# Substitutions in a minibinder against a Knr4/Smi1-like protein

The target is a Knr4/Smi1-like domain-containing protein from Gammaproteobacteria, or possibly one domain of it. Its site combines acidic side chains, a glycine-rich turn and a hydrophobic patch.

Target sequence: MNNLNEILDKFKGKEGFECSGQLSDESIHIMESELGISFPKQYKIFLKKYGYIEWFGHTIYGYAEDDDYHTVVCTMELREDDVPDNFERISNEGCVLESYGGGGYYFLYSDESERSGQVALFLDELFGKEAQSWSTFESFLEYMLSL

Starting minibinder, 92 residues: SAEEVIETYEEVVLGLVRVRESGEAPEGPFEEYVRTFARWIPGLDEEEIRAALEEIVELAASGEKVAQRRAIRRFMMLRANVAQAKLEALRQ

The binder makes most of its contacts through helix 4. There K65, R69, R70, R73 and R74 face the target's D68, E77, D81 and D124, while M77, A80 and Q84 lie along the target's V83, P84, F87 and F127. Binder helix 1 sits against target Y100, beside the turn formed by G101 to G104.

All structures and binding outcomes here are computed predictions rather than measurements. Each variant is made from, and compared with, the best design so far, called the parent. Substitutions are always in the binder.

## K65L

This variant is predicted to bind more weakly than the parent. The lysine, on helix 4, forms a salt bridge with target D68. Leucine still touches that aspartate but cannot answer its charge, and binder R69 also loses its bridge to target E77. Poorer charge pairing is the likely cost, and K65 stays.

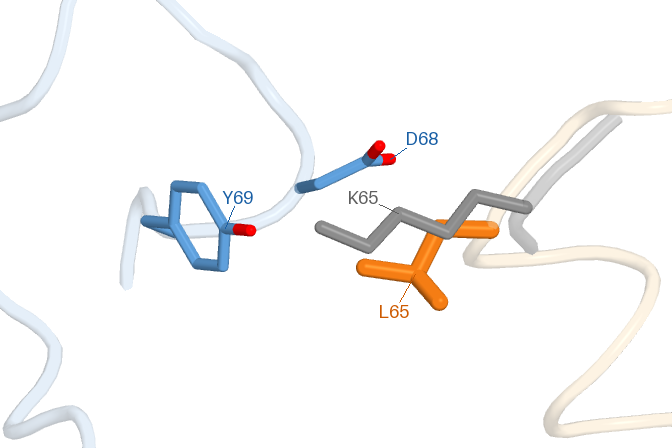
K65L near target D68 and Y69, with the old binder laid onto the new pose, the old side chain gray, the new one orange and target residues blue. These views use one predicted model apiece and draw its polar contacts as dashes; the text counts only contacts that most of the models share.

## R69G/R70P

By the model, this pair makes the design far less likely to bind. In the parent, these helix 4 arginines between them bridge target D68, E77 and D81; the variant cannot be placed reliably. The charges are gone, and glycine and proline both tend to destabilize a helix, so either substitution could be responsible. Neither is kept.

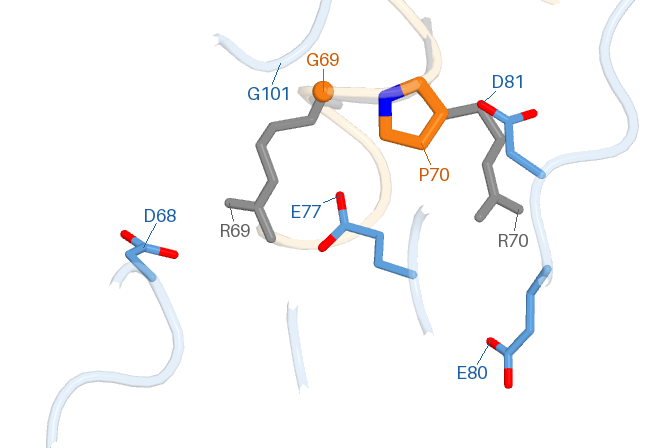
R69G/R70P laid onto the earlier design's pose, with target D68, E77, E80, D81 and G101.

## I6S

Serine at this helix 1 position is predicted to bind more tightly. Isoleucine rests against target Y100, whereas serine only grazes target G101. Elsewhere, binder A80 gains contact with target F87 and binder R74 leaves target P84. A small polar side chain may fit better beside the glycine turn, though the contacts offer no clear explanation. I6S is carried forward.

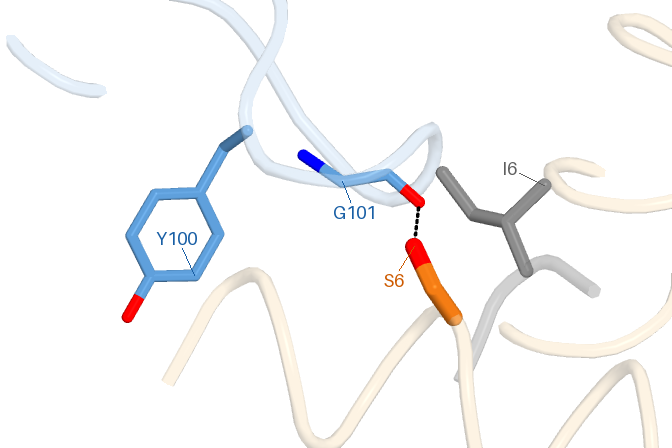
I6S beside target Y100 and G101.

## M77R

The model makes M77R far less likely to bind. Methionine lies against target V83, P84, F87 and D124. Arginine forms salt bridges with target D81 and D124, but binder R70 loses its bridge to the former and R73 its bridge to the latter. The new charge seems to compete with its neighbours while sitting on a surface better suited to a nonpolar group. The parent stands.

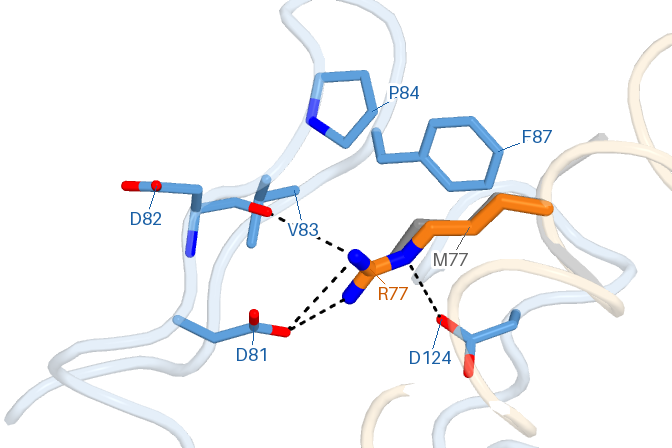
M77R among target D81, V83, P84, F87 and D124.

## R73Q

This variant is also far less likely to bind, by the model. Binder R73 reaches from helix 4 to pair with target D81 and D124 and to touch L78. With glutamine, no dependable arrangement of the complex emerges. A shorter, neutral side chain presumably cannot hold those aspartates, and arginine is retained.

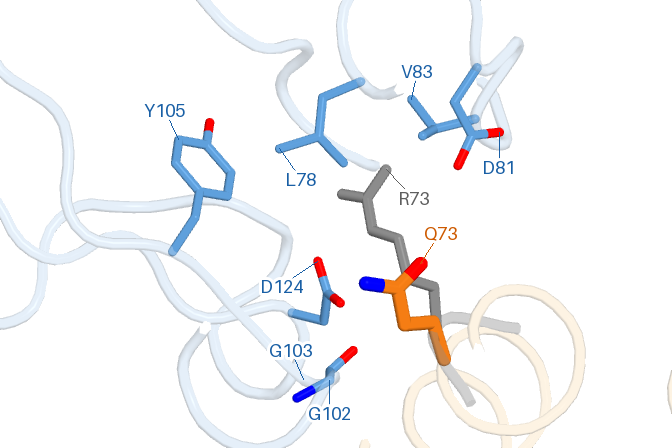
R73Q laid onto the earlier design's pose, with target residues including L78, D81 and D124.

## Q84R

Arginine here leaves the design far less likely to bind in the model. The parent's glutamine lies against target F127 at one end of helix 4's contact face. The variant has no trustworthy placement, so contacts cannot tell us whether length or charge is the trouble. It is dropped.

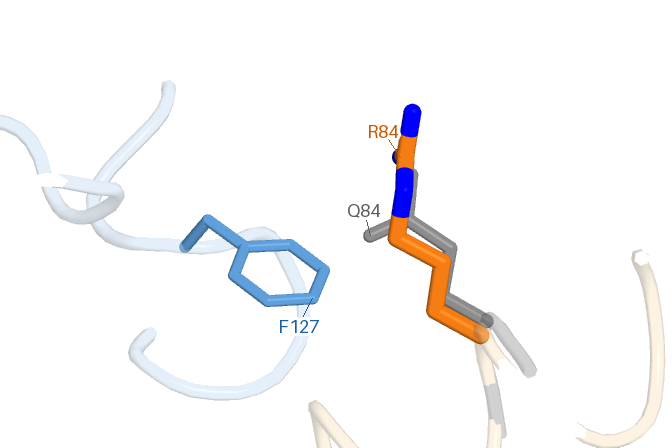
Q84R beside target F127.

## Q84F

Phenylalanine at the same position is likewise far less likely to bind, by the model. A ring could in principle stack on target F127, where the glutamine rests, but again the complex is not placed with confidence. Both replacements are larger than glutamine, which may mean that bulk is poorly tolerated here. Q84 stays.

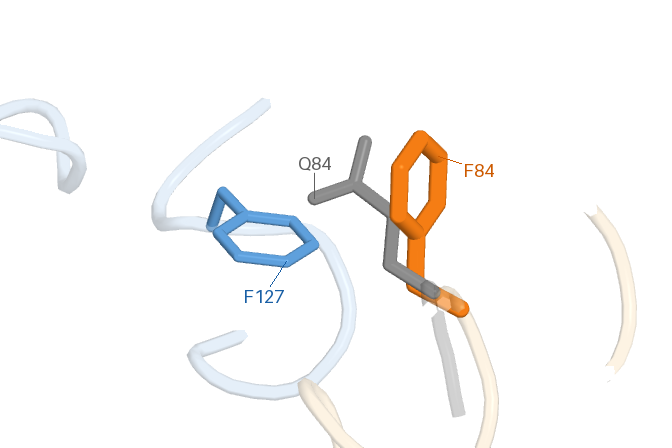
Q84F laid onto the earlier design's pose, next to target F127.

## Y9N/M77W

This variant is predicted to bind far more tightly. On helix 1, tyrosine has no consistent target contact, while asparagine hydrogen bonds to the backbone of target G102. On helix 4, tryptophan covers target V83, P84 and F87 as methionine does, and gives up the contact with D124. Binder M76 now meets target D124 and E125.

Both changes make chemical sense: glycine leaves its backbone accessible to an amide, and a broad ring suits proline and phenylalanine. This variant alone cannot divide the credit. Both substitutions join I6S in the parent.

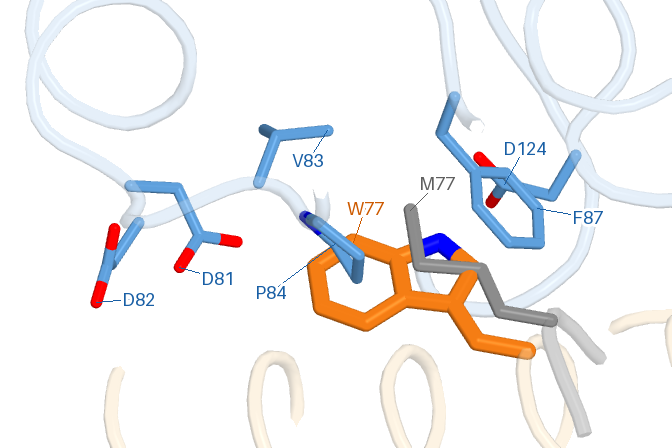
M77W with target residues including V83, P84, F87 and D124.

## T8A

Tighter binding is predicted for T8A. Neither residue at this helix 1 position makes a steady contact with the target, and the only other change is that binder M76 leaves target D124, so the contacts do not explain the gain. Alanine's greater preference for helices is one possibility. T8A is carried forward.

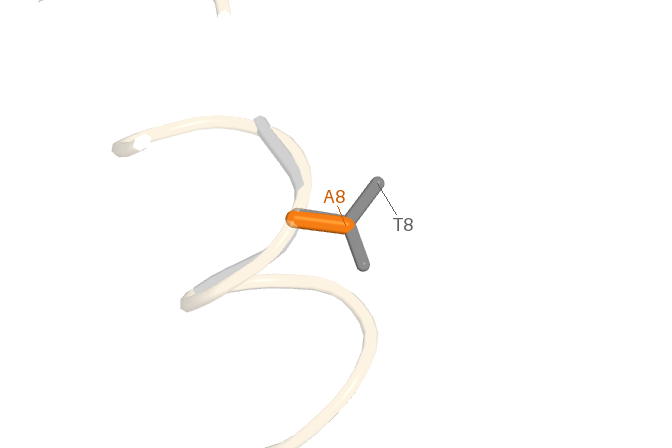
T8A, with no target residue close enough to be drawn.

## R69Q/N81D

Together these helix 4 substitutions are predicted to weaken binding. Position 69 trades salt bridges with target D68 and E77 for a hydrogen bond to the backbone of target G101. The binder's new aspartate keeps asparagine's hydrogen bond to target N86, while binder R73 shifts from target D124 to E77. Each substitution makes the binder more negative against an acidic surface, so either may contribute. Neither is kept.

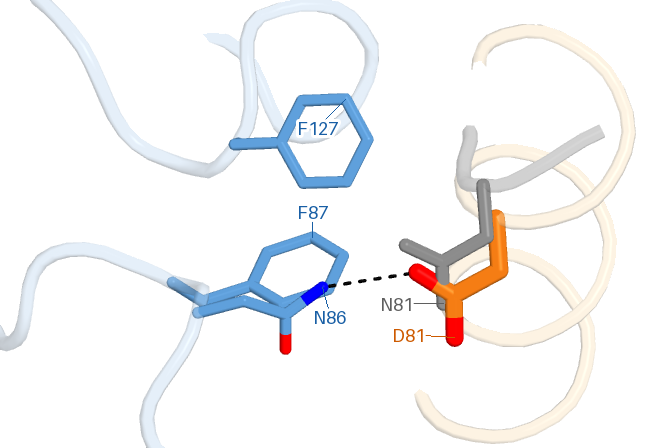
N81D near target N86, F87 and F127.

## S6H/W77Y

The model finds this variant far less likely to bind. In the parent, S6 touches target Y100 and hydrogen bonds to the G101 backbone, and binder W77 covers the hydrophobic patch. There is no reliable structure of the new complex to compare. Histidine may crowd the turn, or tyrosine's hydroxyl may sit badly on the patch; the effects are not separated. The parent is unchanged.

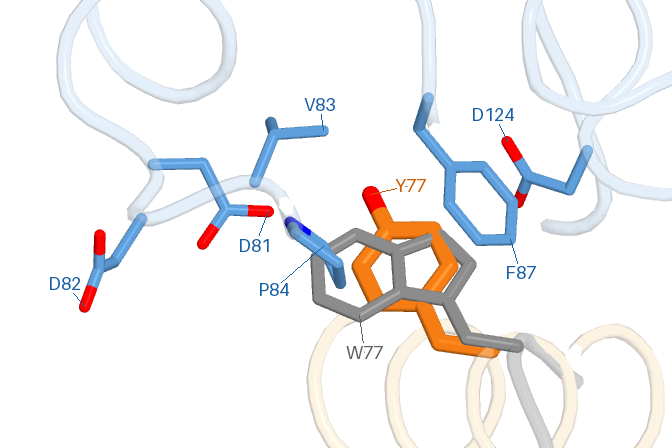
W77Y with target residues including V83, P84 and F87.

## R74F

With R74F the design is far less likely to bind, by the model. This helix 4 arginine pairs with target D81 and hydrogen bonds to the backbone of target D82. Phenylalanine can do neither, which probably explains why the variant finds no convincing position on the target. R74 remains.

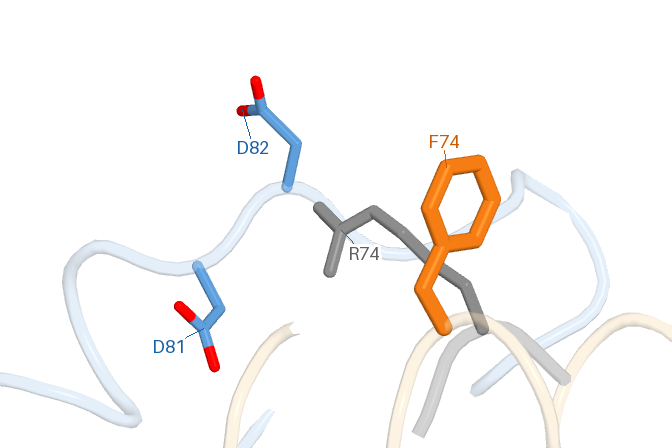
R74F beside target D81 and D82.

## N9D

N9D is predicted to bind far more weakly. Aspartate loses asparagine's hydrogen bond to the target G102 backbone, and binder S6 moves its backbone bonding from target G101 to Y100 and G102. The two side chains have nearly the same shape, so the likely causes are the missing hydrogen bond donor and a negative charge near an acidic site. Asparagine is kept.

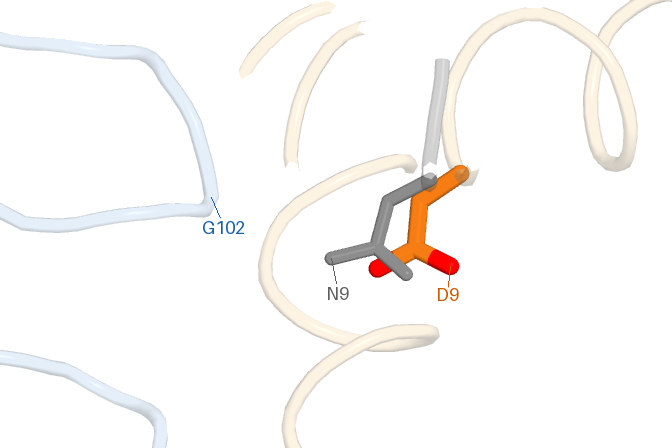
N9D beside target G102.

## R69G/I72E

Much weaker binding is predicted for this helix 4 pair. Glycine gives up the bridges to target D68 and E77 and only brushes G101. Glutamate presses against target G101, where isoleucine merely skims the turn, and binder R70 loses its hydrogen bond to the target E77 backbone. Lost charge pairing, an added acid and a more flexible helix could all contribute. The parent stands.

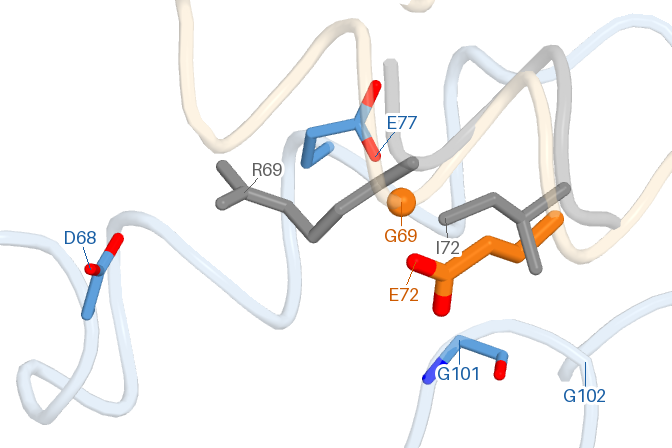
R69G/I72E with target D68, E77, G101 and G102.

## A2M

This variant is predicted to bind about as tightly as the parent. Alanine, at the start of helix 1, touches target Y100 and G103. Methionine keeps these and extends to target G104, Y105, Y106 and L121. The wider footprint brings no evident benefit, perhaps because ordering a flexible side chain offsets the packing. A2 stays.

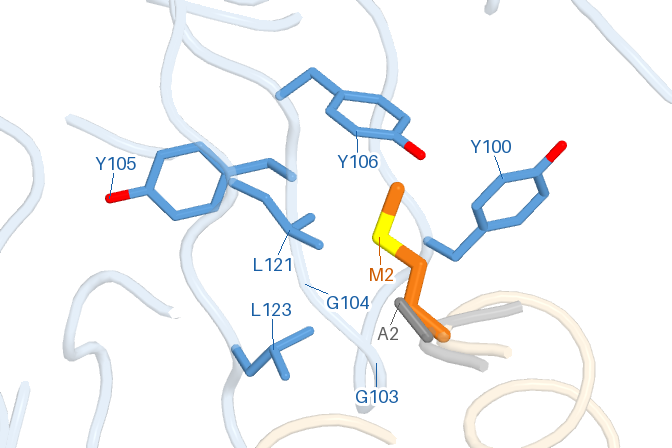
A2M with target residues including Y100, G103, Y105, Y106 and L121.

## W77L

Leucine at position 77 is predicted to bind more weakly. It still reaches target P84 and F87 but loses V83, and binder A80 comes away from target F87. Because nothing else is substituted, this suggests that tryptophan's broader coverage of the patch is useful in itself. W77 is retained.

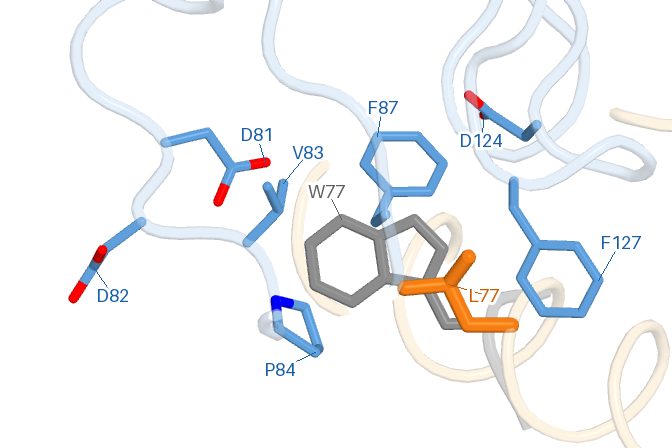
W77L with target residues including V83, P84, F87 and F127.

## S6A/V66L

The model makes this pair less likely to bind. Alanine lacks serine's hydroxyl and loses both the hydrogen bond to target G101 and the contact with Y100; binder N9 also lets go of target G102. On helix 4, valine rests on target E77, whereas leucine only grazes target D67, D68, V73 and C74, and binder K65 loses its salt bridge. Both regions are disturbed, so neither substitution can be singled out, and neither is kept.

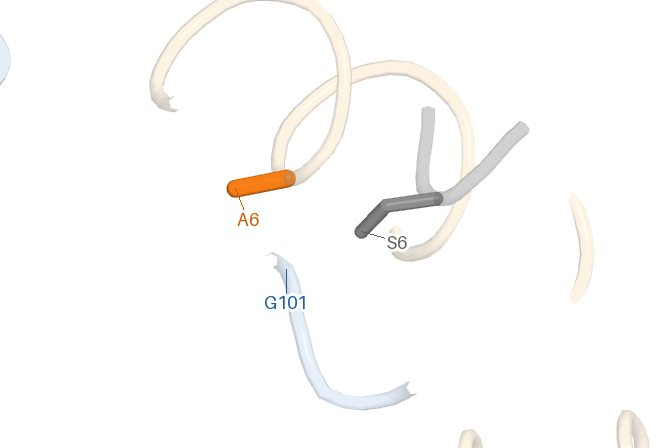
S6A beside target G101, with the old binder laid onto the new pose.

## A80L

A80L is predicted to bind far more weakly. Alanine on helix 4 fits against target F87 and F127. Leucine adds contact with target D124 and E125, but binder R73 loses target D124 and G102, and binder R70 loses its hydrogen bond to the target E77 backbone. The larger side chain appears to disturb how the helix sits. Alanine stays.

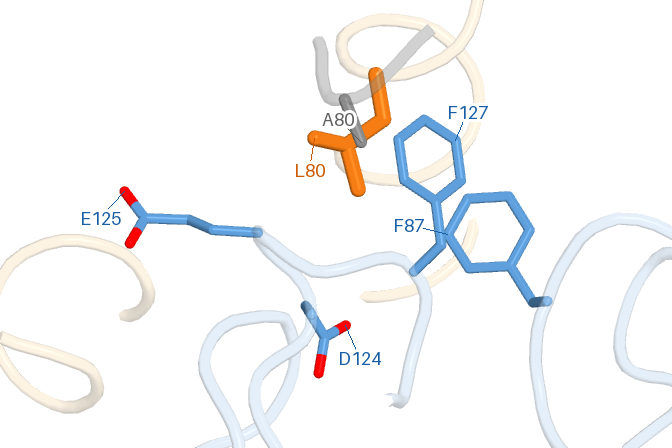
A80L among target F87, D124, E125 and F127.

## W77F

Predicted binding is essentially unchanged by W77F. Phenylalanine covers target V83, P84 and F87 just as tryptophan does. Taken with the leucine result, this suggests that a flat, nonpolar ring matters more than tryptophan's particular size or its ring nitrogen. The parent keeps W77.

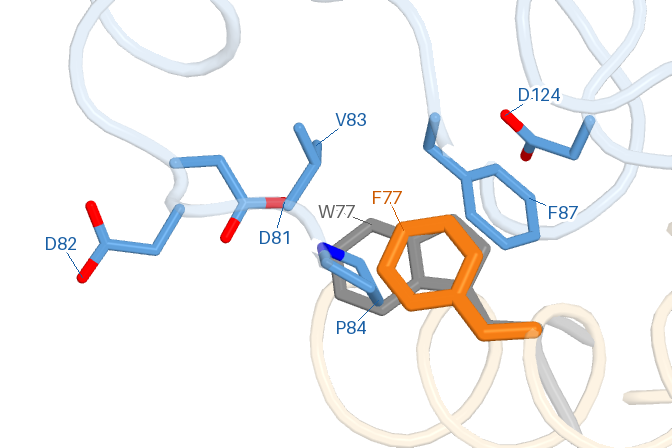
W77F with target residues including V83, P84 and F87.

## The final design

The best design is I6S/T8A/Y9N/M77W. It is predicted to bind far more tightly than the start, and its interface is modelled with confidence.

Final sequence: SAEEVSEANEEVVLGLVRVRESGEAPEGPFEEYVRTFARWIPGLDEEEIRAALEEIVELAASGEKVAQRRAIRRFMWLRANVAQAKLEALRQ

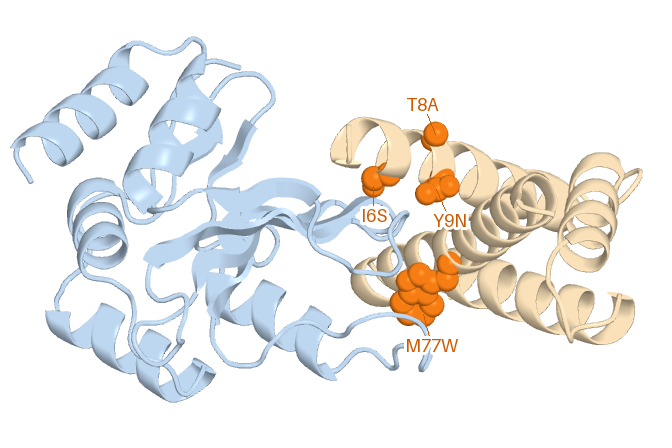
The whole final complex, with the target pale blue, the binder pale orange and the side chains that differ from the start as orange spheres.

## What this target wants from a binder

The predictions favor a positive face on helix 4, with K65, R69, R70, R73 and R74 meeting the target's D68, E77, D81 and D124. Single substitutions support R73 and R74 most strongly and K65 as well; R69 and R70 are changed only in pairs. Next to these charges, binder position 77 does best with tryptophan or phenylalanine over target V83, P84 and F87. Further along, the binder's small A80 and its Q84 suit the surface around target F127.

On helix 1, the predictions favor compact, neutral hydrogen bonding groups, S6 and N9, against the backbone of target G101 and G102. Alanine is preferred to threonine at binder position 8 despite having no steady contact.

The changes to avoid, by the model, are removing the basic residues, placing an acid at binder position 9 or arginine at 77, and adding bulk at 80 or 84. Extra contact alone is a poor guide: it brings no predicted gain at position 2, and at position 80 it comes with the loss of existing polar interactions.